# Side-chain swaps in a minibinder against a pyrin domain-containing protein

The target is a pyrin domain-containing protein from Percomorphaceae.

Target sequence: MTKIKEDLWNTLEDLTHEQLKQFQWFLKQENILEGFSAIPEARLERADRQDTVDRMVEKYGCTAALQMSIRILEKISRNDLAERLSSNSLQVKGMLKESKNTNLKNIK

Starting binder sequence: SNEEEERHLEELISIINSEPDVALARRKAERFLREVIEKAYSGSFQPIAFKEMMLYKLRLKAKRQQ

Computed backbone of the complex, before any changes:
Amino acid sequence: MTKIKEDLWNTLEDLTHEQLKQFQWFLKQENILEGFSAIPEARLERADRQDTVDRMVEKYGCTAALQMSIRILEKISRNDLAERLSSNSLQVKGMLKESKNTNLKNIK
Amino acid sequence: SNEEEERHLEELISIINSEPDVALARRKAERFLREVIEKAYSGSFQPIAFKEMMLYKLRLKAKRQQ
Repeated sequence: MTKIKEDLWNTLEDLTHEQLKQFQWFLKQENILEGFSAIPEARLERADRQDTVDRMVEKYGCTAALQMSIRILEKISRNDLAERLSSNSLQVKGMLKESKNTNLKNIK
Repeated sequence: SNEEEERHLEELISIINSEPDVALARRKAERFLREVIEKAYSGSFQPIAFKEMMLYKLRLKAKRQQ
């Protein structure tokens, strides 16, 4: 499982059932990201959180799935999850440029 | 593949993060989009997604310098 799929899955785990239904409803709408077609309703019928991530990544690839998820989380008022998701996936896989930050104690 | 796309996204993010100057980071990221992403994903929607992520990350970088 890729890092992005894992991050998406963990994020959807923190949605309530109602919020998951809202998230899926937005995936069925056109133009969440301009130029990207909706996921057909049949593909999301009875989809759990893992299915939902798989359908997004299968249709859009991981980059668009990530961006669409961030925007949808904002639309359902889960900006906390949108920010966490963007921060986790925008870090270079724990390859922290803060390797030089091990010396921050000496600077500050 | 998903793994290849993830590596490309990580490289884009690394290019942006490694360059302290926002304007230069943008120029390097735009070059990466043209020379790598648009070629690797020709005829698909992935380049649009990468551009959206680039713009989002650059906005965050610019905010951090305020």

All structures and changes in binding described here are computed predictions, not measurements.

## 1. Glu10Phe

The verdict on the binder swap Glu10Phe is a large predicted stabilization of binding. Glu10, in helix 1, only grazes target Val92, whereas phenylalanine rests against target Lys3 and Ile4. The ring plausibly suits the nonpolar surface of the isoleucine and the lysine's hydrocarbon stem. In helix 3, binder Ala49 also gains contact with target Phe36, and binder Glu52 with target Leu33. This mutant becomes the running best.

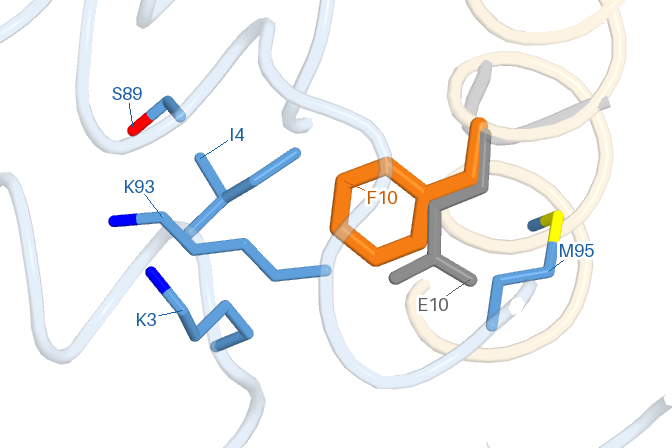
Glu10Phe near target Lys3 and Ile4, with the old side chain in gray, the new one in orange and target residues in blue. The close-ups each come from a single predicted structure, whose polar contacts are dashed; the text follows the consensus of the predictions, so the two can differ.

## 2. Phe10Gln

Phe10Gln is predicted to impair binding severely. Glutamine gives up the packing against target Lys3 and Ile4 and merely brushes Val92, while helix 3 loses contacts with target Phe36 and Leu90. Since neutral glutamine also fares poorly, phenylalanine's advantage seems to go beyond removing a charge. Phe10 stays.

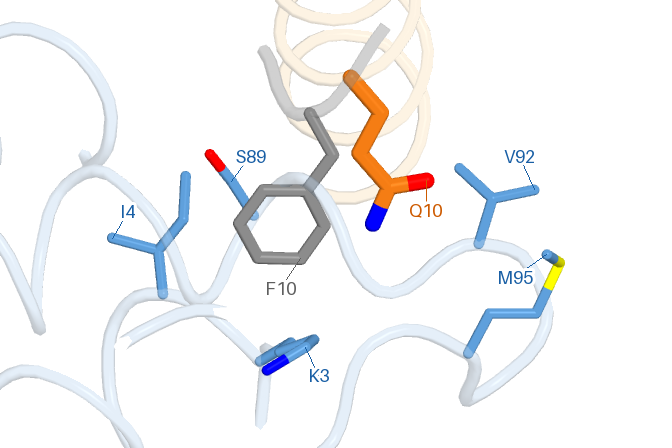
Phe10Gln beside target Lys3, Ile4 and Val92.

## 3. Glu5Leu + Asn17Ile

Glu5Leu + Asn17Ile amounts to a major predicted setback and is not kept. In the running best, binder Glu5 lies against target Gly61 and Cys62 and hydrogen-bonds to the backbone of Cys62 and Thr63 and to the Thr63 side chain. Binder Asn17, further along helix 1, skims target Leu90, Gln91 and Val92. Leucine cannot reproduce the glutamate's hydrogen bonds, but the mutant has no reliable placement, and the effects of the swaps cannot be separated.

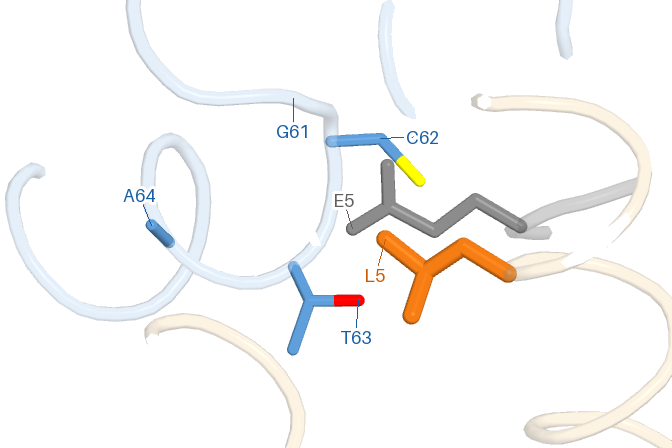
Glu5Leu, overlaid on the earlier design's pose, with target Gly61 to Ala64.

## 4. Glu5Tyr

In the Glu5Tyr mutant, modelled binding is far weaker than in the running best. The bound arrangement is uncertain, but this time the loss belongs to position 5 alone. A hydroxyl on a bulky ring is probably a poor substitute for a carboxylate accepting hydrogen bonds from target Cys62 and Thr63. Glu5 is retained.

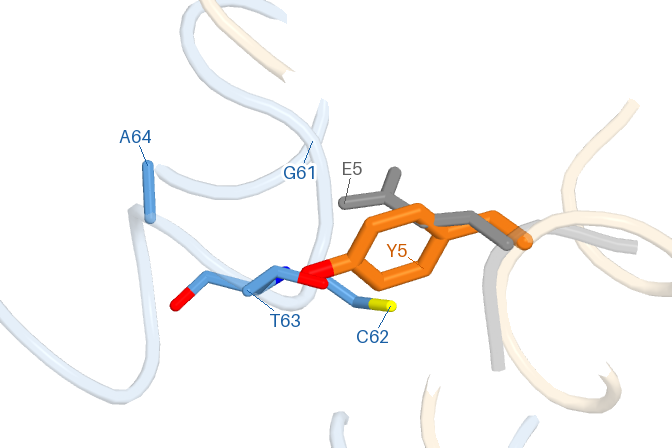
Glu5Tyr, superimposed on the earlier pose, near target Gly61, Cys62 and Thr63.

## 5. Asn17Leu

With Asn17Leu, the binder's predicted affinity falls sharply, and no dependable complex emerges. The asparagine's faint contacts with target Leu90, Gln91 and Val92 do not explain so large an effect. A polar residue may be preferred here, which would also fit the earlier mutant containing Ile17. The running best is unchanged.

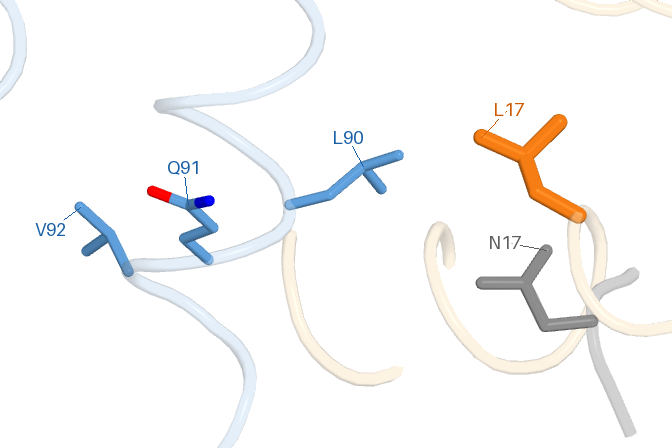
Asn17Leu alongside target Leu90, Gln91 and Val92.

## 6. Glu5Asp

Glu5Asp is computed to be strongly destabilizing for binding and is set aside. Aspartate keeps the charge but is one methylene shorter. It scarcely reaches target Cys62 and Thr63, and the hydrogen bonds disappear. New contacts elsewhere, including binder Asn2 against target Cys62, do not compensate. Position 5 appears to need glutamate's reach as well as its carboxylate.

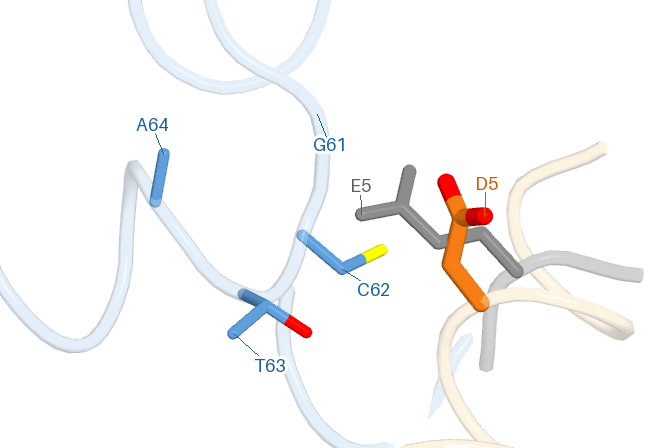
Glu5Asp next to target Gly61, Cys62 and Thr63.

## 7. Glu6Ile + Glu52Pro

Glu6Ile + Glu52Pro is expected to weaken binding greatly and is not carried forward. Before the swaps, binder Glu6 meets target Thr2, Lys3 and Ile4, hydrogen-bonding to the backbone of Lys3 and Ile4. Binder Glu52 touches target Leu33 and forms a salt bridge with target Arg71. The mutant cannot be positioned with confidence. Neither new side chain can make those polar interactions, and proline may distort helix 3, so either swap could be responsible.

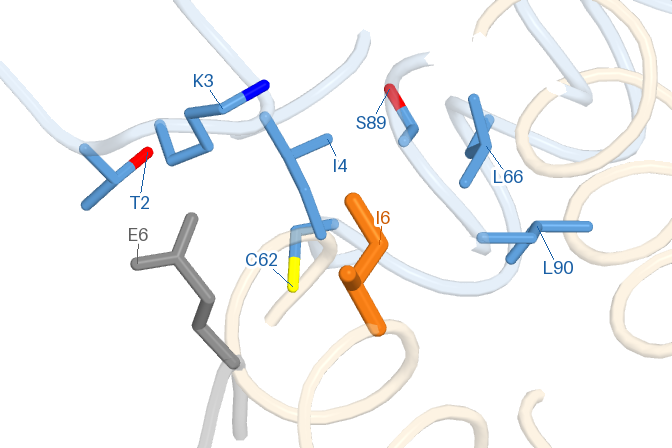
Glu6Ile, placed on the earlier pose, with target Thr2, Lys3 and Ile4.

## 8. Tyr56Met

Tyr56Met is, in sum, a neutral change for predicted binding. Binder Tyr56, in helix 3, lies against target Ile70, Ser86 and Leu90 and hydrogen-bonds to Ser86. Methionine keeps only the packing with Ile70 and Ser86, suggesting that the ring and its hydrogen bond are dispensable. The running best keeps tyrosine.

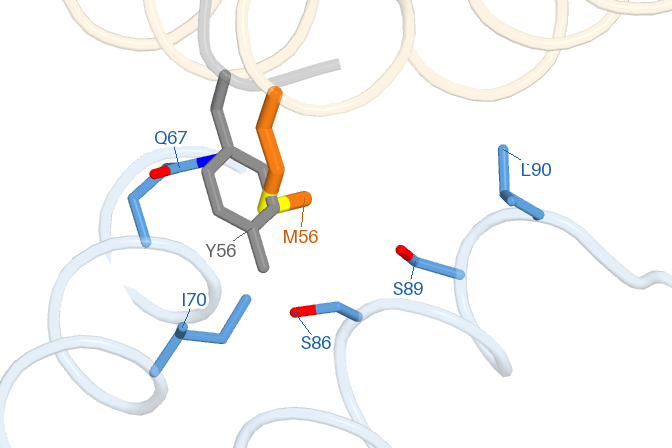
Tyr56Met among target Ile70, Ser86 and Leu90.

## 9. Ile13Ala + Lys57Met

The Ile13Ala + Lys57Met mutant is predicted to hold the target more tightly than the running best does. Position 13, in helix 1, stays in contact with target Leu90 despite shrinking. In helix 3, Met57 settles against the same leucine, which Lys57 hardly reaches. An uncharged, flexible chain may suit this hydrophobic spot, and alanine may leave it more room, but neither swap is tested alone. Both enter the running best.

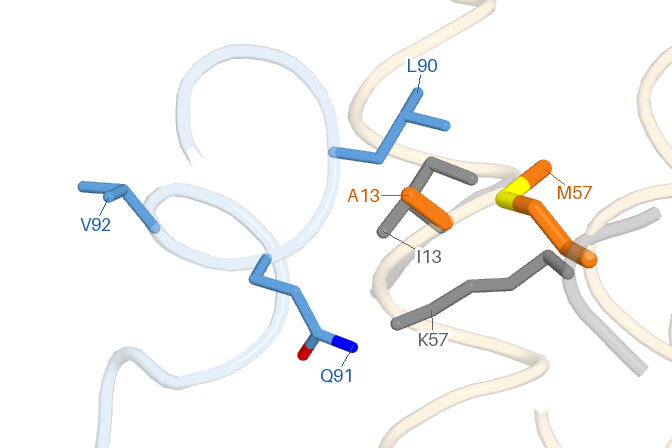
Ile13Ala + Lys57Met near target Leu90, Gln91 and Val92.

## 10. Glu5Ile + Glu6Asp

Where Glu5Ile + Glu6Asp is introduced, computed affinity drops steeply and the binder's placement becomes unreliable. Isoleucine cannot supply Glu5's hydrogen bonds to target Cys62 and Thr63, and aspartate may be too short for Glu6's bonds to the backbone of target Lys3 and Ile4. Because changing position 5 alone can be this costly, the mutant says little about position 6. Both glutamates remain.

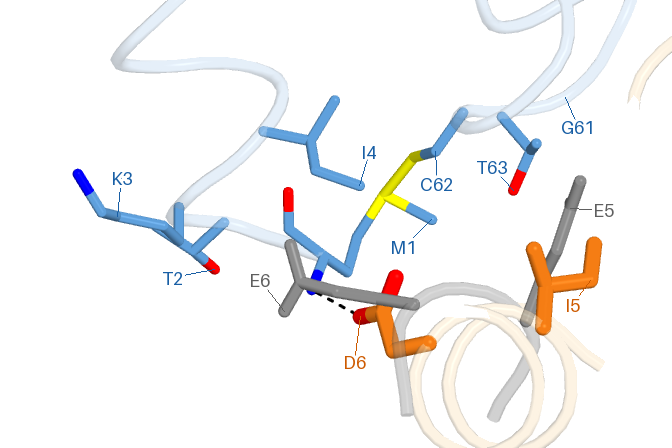
Glu5Ile + Glu6Asp with target Lys3, Ile4, Cys62 and Thr63.

## 11. Phe10Ile

The predicted verdict on Phe10Ile is that it destabilizes binding. Isoleucine loses the contacts with target Lys3 and Ile4 and finds no lasting replacement, and binder Ala49 parts from target Phe36. Hydrophobicity alone thus seems insufficient, perhaps because the short, branched chain cannot span the gap that the ring fills. Phe10 is kept.

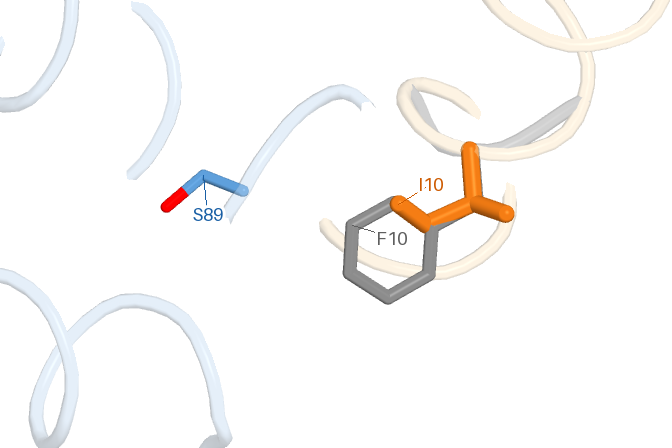
Phe10Ile near target Ser89, with the old binder overlaid on the new pose.

## 12. Glu5Tyr

Glu5Tyr, now made alongside Ala13 and Met57, is again predicted to impair binding severely and is dropped. Glu5's packing and hydrogen bonds around target Gly61 to Thr63 give way to an unresolved arrangement. The changes near target Leu90 apparently do not relieve the need for this glutamate.

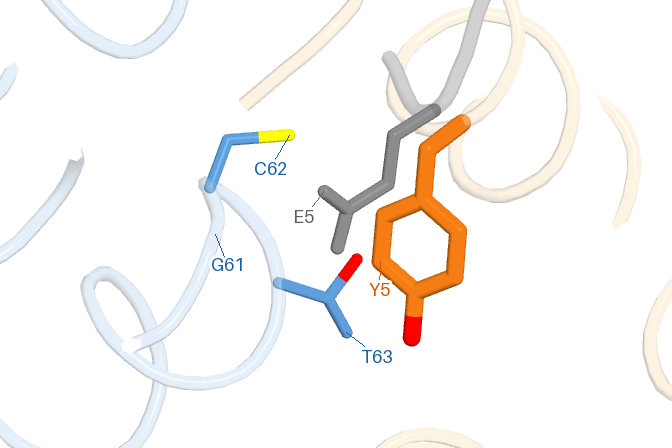
Glu5Tyr, mapped onto the earlier pose, beside target Gly61, Cys62 and Thr63.

## 13. Ala49Leu

Ala49Leu represents a large setback in modelled binding. Binder Ala49, in helix 3, nestles among target Phe36, Thr63 and Ala64. Leucine keeps Phe36 and Ala64 but loses Thr63, while binder Glu5, Leu9 and Phe45 lose packing against target Gly61, Thr63 and Phe36, respectively. The larger side chain probably wedges the surfaces apart, at a cost that a new hydrogen bond from binder Glu52 to target Gln67 cannot offset. Alanine stays.

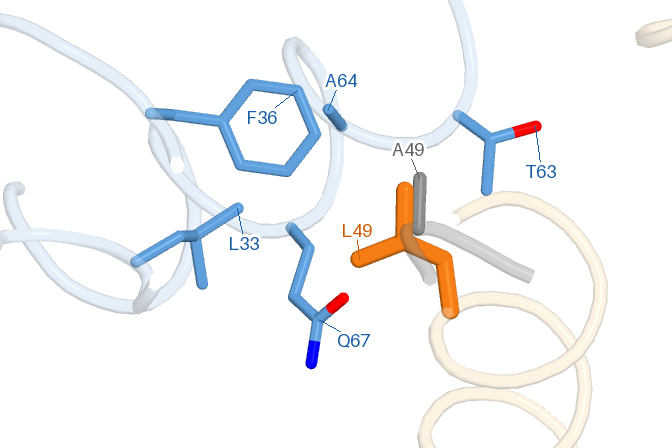
Ala49Leu among target Phe36, Thr63 and Ala64.

## 14. Met53Glu + Arg64Gln

In the Met53Glu + Arg64Gln mutant, predicted binding is much weaker than in the running best, and no trustworthy pose results. Binder Met53 sits against target Leu66 and Gln67, whereas binder Arg64, later in helix 3, has no persistent target contact. A charge beside Leu66 is the likelier cause, although Arg64Gln cannot be excluded. Neither swap is adopted.

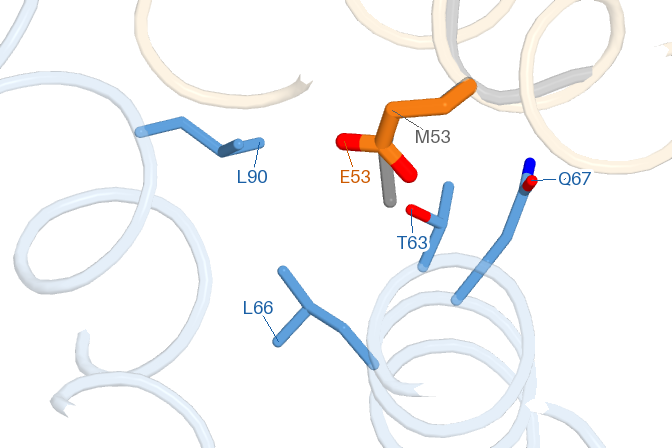
Met53Glu, overlaid on the earlier pose, with target Leu66, Gln67 and Leu90.

## 15. Phe45Pro

With Phe45Pro, the binder's predicted affinity climbs. Phe45, in helix 3, contacts target Phe36; proline meets both Gly35 and Phe36, and binder Gln46 now reaches Phe36 too. The compact ring may let this target loop approach more closely, and proline is generally tolerated near the start of a helix. This mutant becomes the running best.

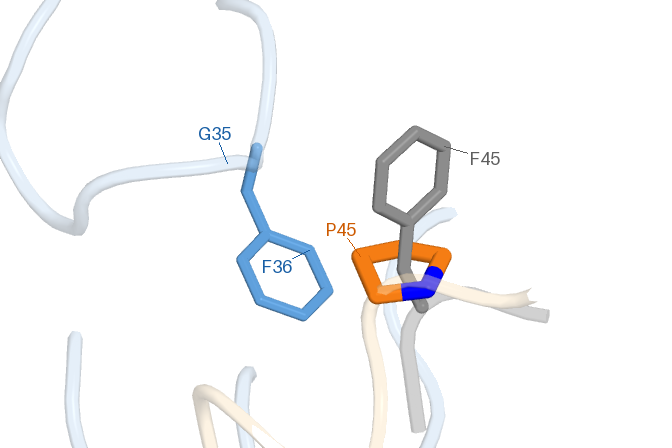
Phe45Pro beside target Gly35 and Phe36.

## 16. Tyr56Asn

Tyr56Asn is computed to be neutral for binding, so the running best stands. Asparagine trades the contacts with target Ile70, Ser86 and Leu90 for a hydrogen bond to target Gln67. Binder Ile16 and Asn17 gain packing against target Leu90 as binder Leu9 and Met53 lose it, and these shifts may roughly cancel.

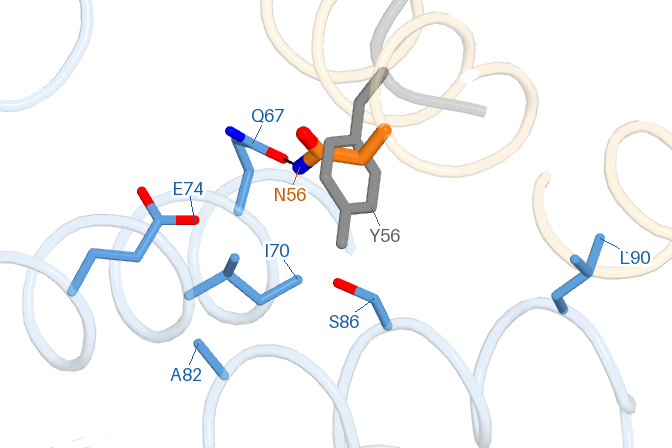
Tyr56Asn with target Gln67, Ile70, Ser86 and Leu90.

## What the predictions favor

The best design of the series is Glu10Phe + Ile13Ala + Phe45Pro + Lys57Met. Its interface is confidently modelled, and its predicted binding is far better than that of the starting binder.

Final binder sequence: SNEEEERHLFELASIINSEPDVALARRKAERFLREVIEKAYSGSPQPIAFKEMMLYMLRLKAKRQQ

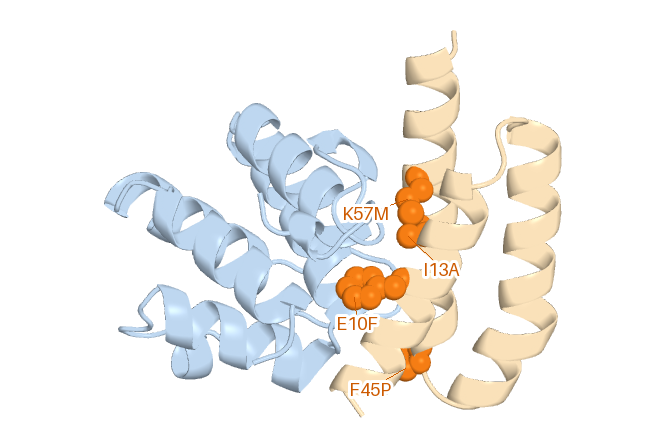
The final complex, with the target in pale blue, the binder in pale orange and side chains that differ from the start as orange spheres.

In binder helix 1, the predictions favor glutamate at position 5, long enough to hydrogen-bond to target Cys62 and Thr63, and phenylalanine at position 10, against target Lys3 and Ile4. Binder Glu6 bonds to the backbone of that same Lys3 and Ile4 pair, though it is never changed alone. Asparagine is preferred to leucine at position 17, and in the final complex it hydrogen-bonds to the backbone of target Leu90.

In helix 3, they favor compact residues facing target Phe36: proline at 45 and alanine at 49. Target Leu90 is met by the binder's nonpolar Leu9, Ala13, Met53 and Met57, with Ala13 and Met57 supported only as a pair. Binder Glu52 supplies a salt bridge to target Arg71, while position 56 accepts tyrosine, methionine or asparagine about equally.

The swaps to avoid, by these predictions, are those that shorten Glu5 or remove its carboxylate, replace the Phe10 ring with a polar or smaller chain, or put leucine at 17 or 49. On the weaker evidence of paired swaps, replacing Glu6, placing proline at 52 and introducing a negative charge at 53 are also disfavored.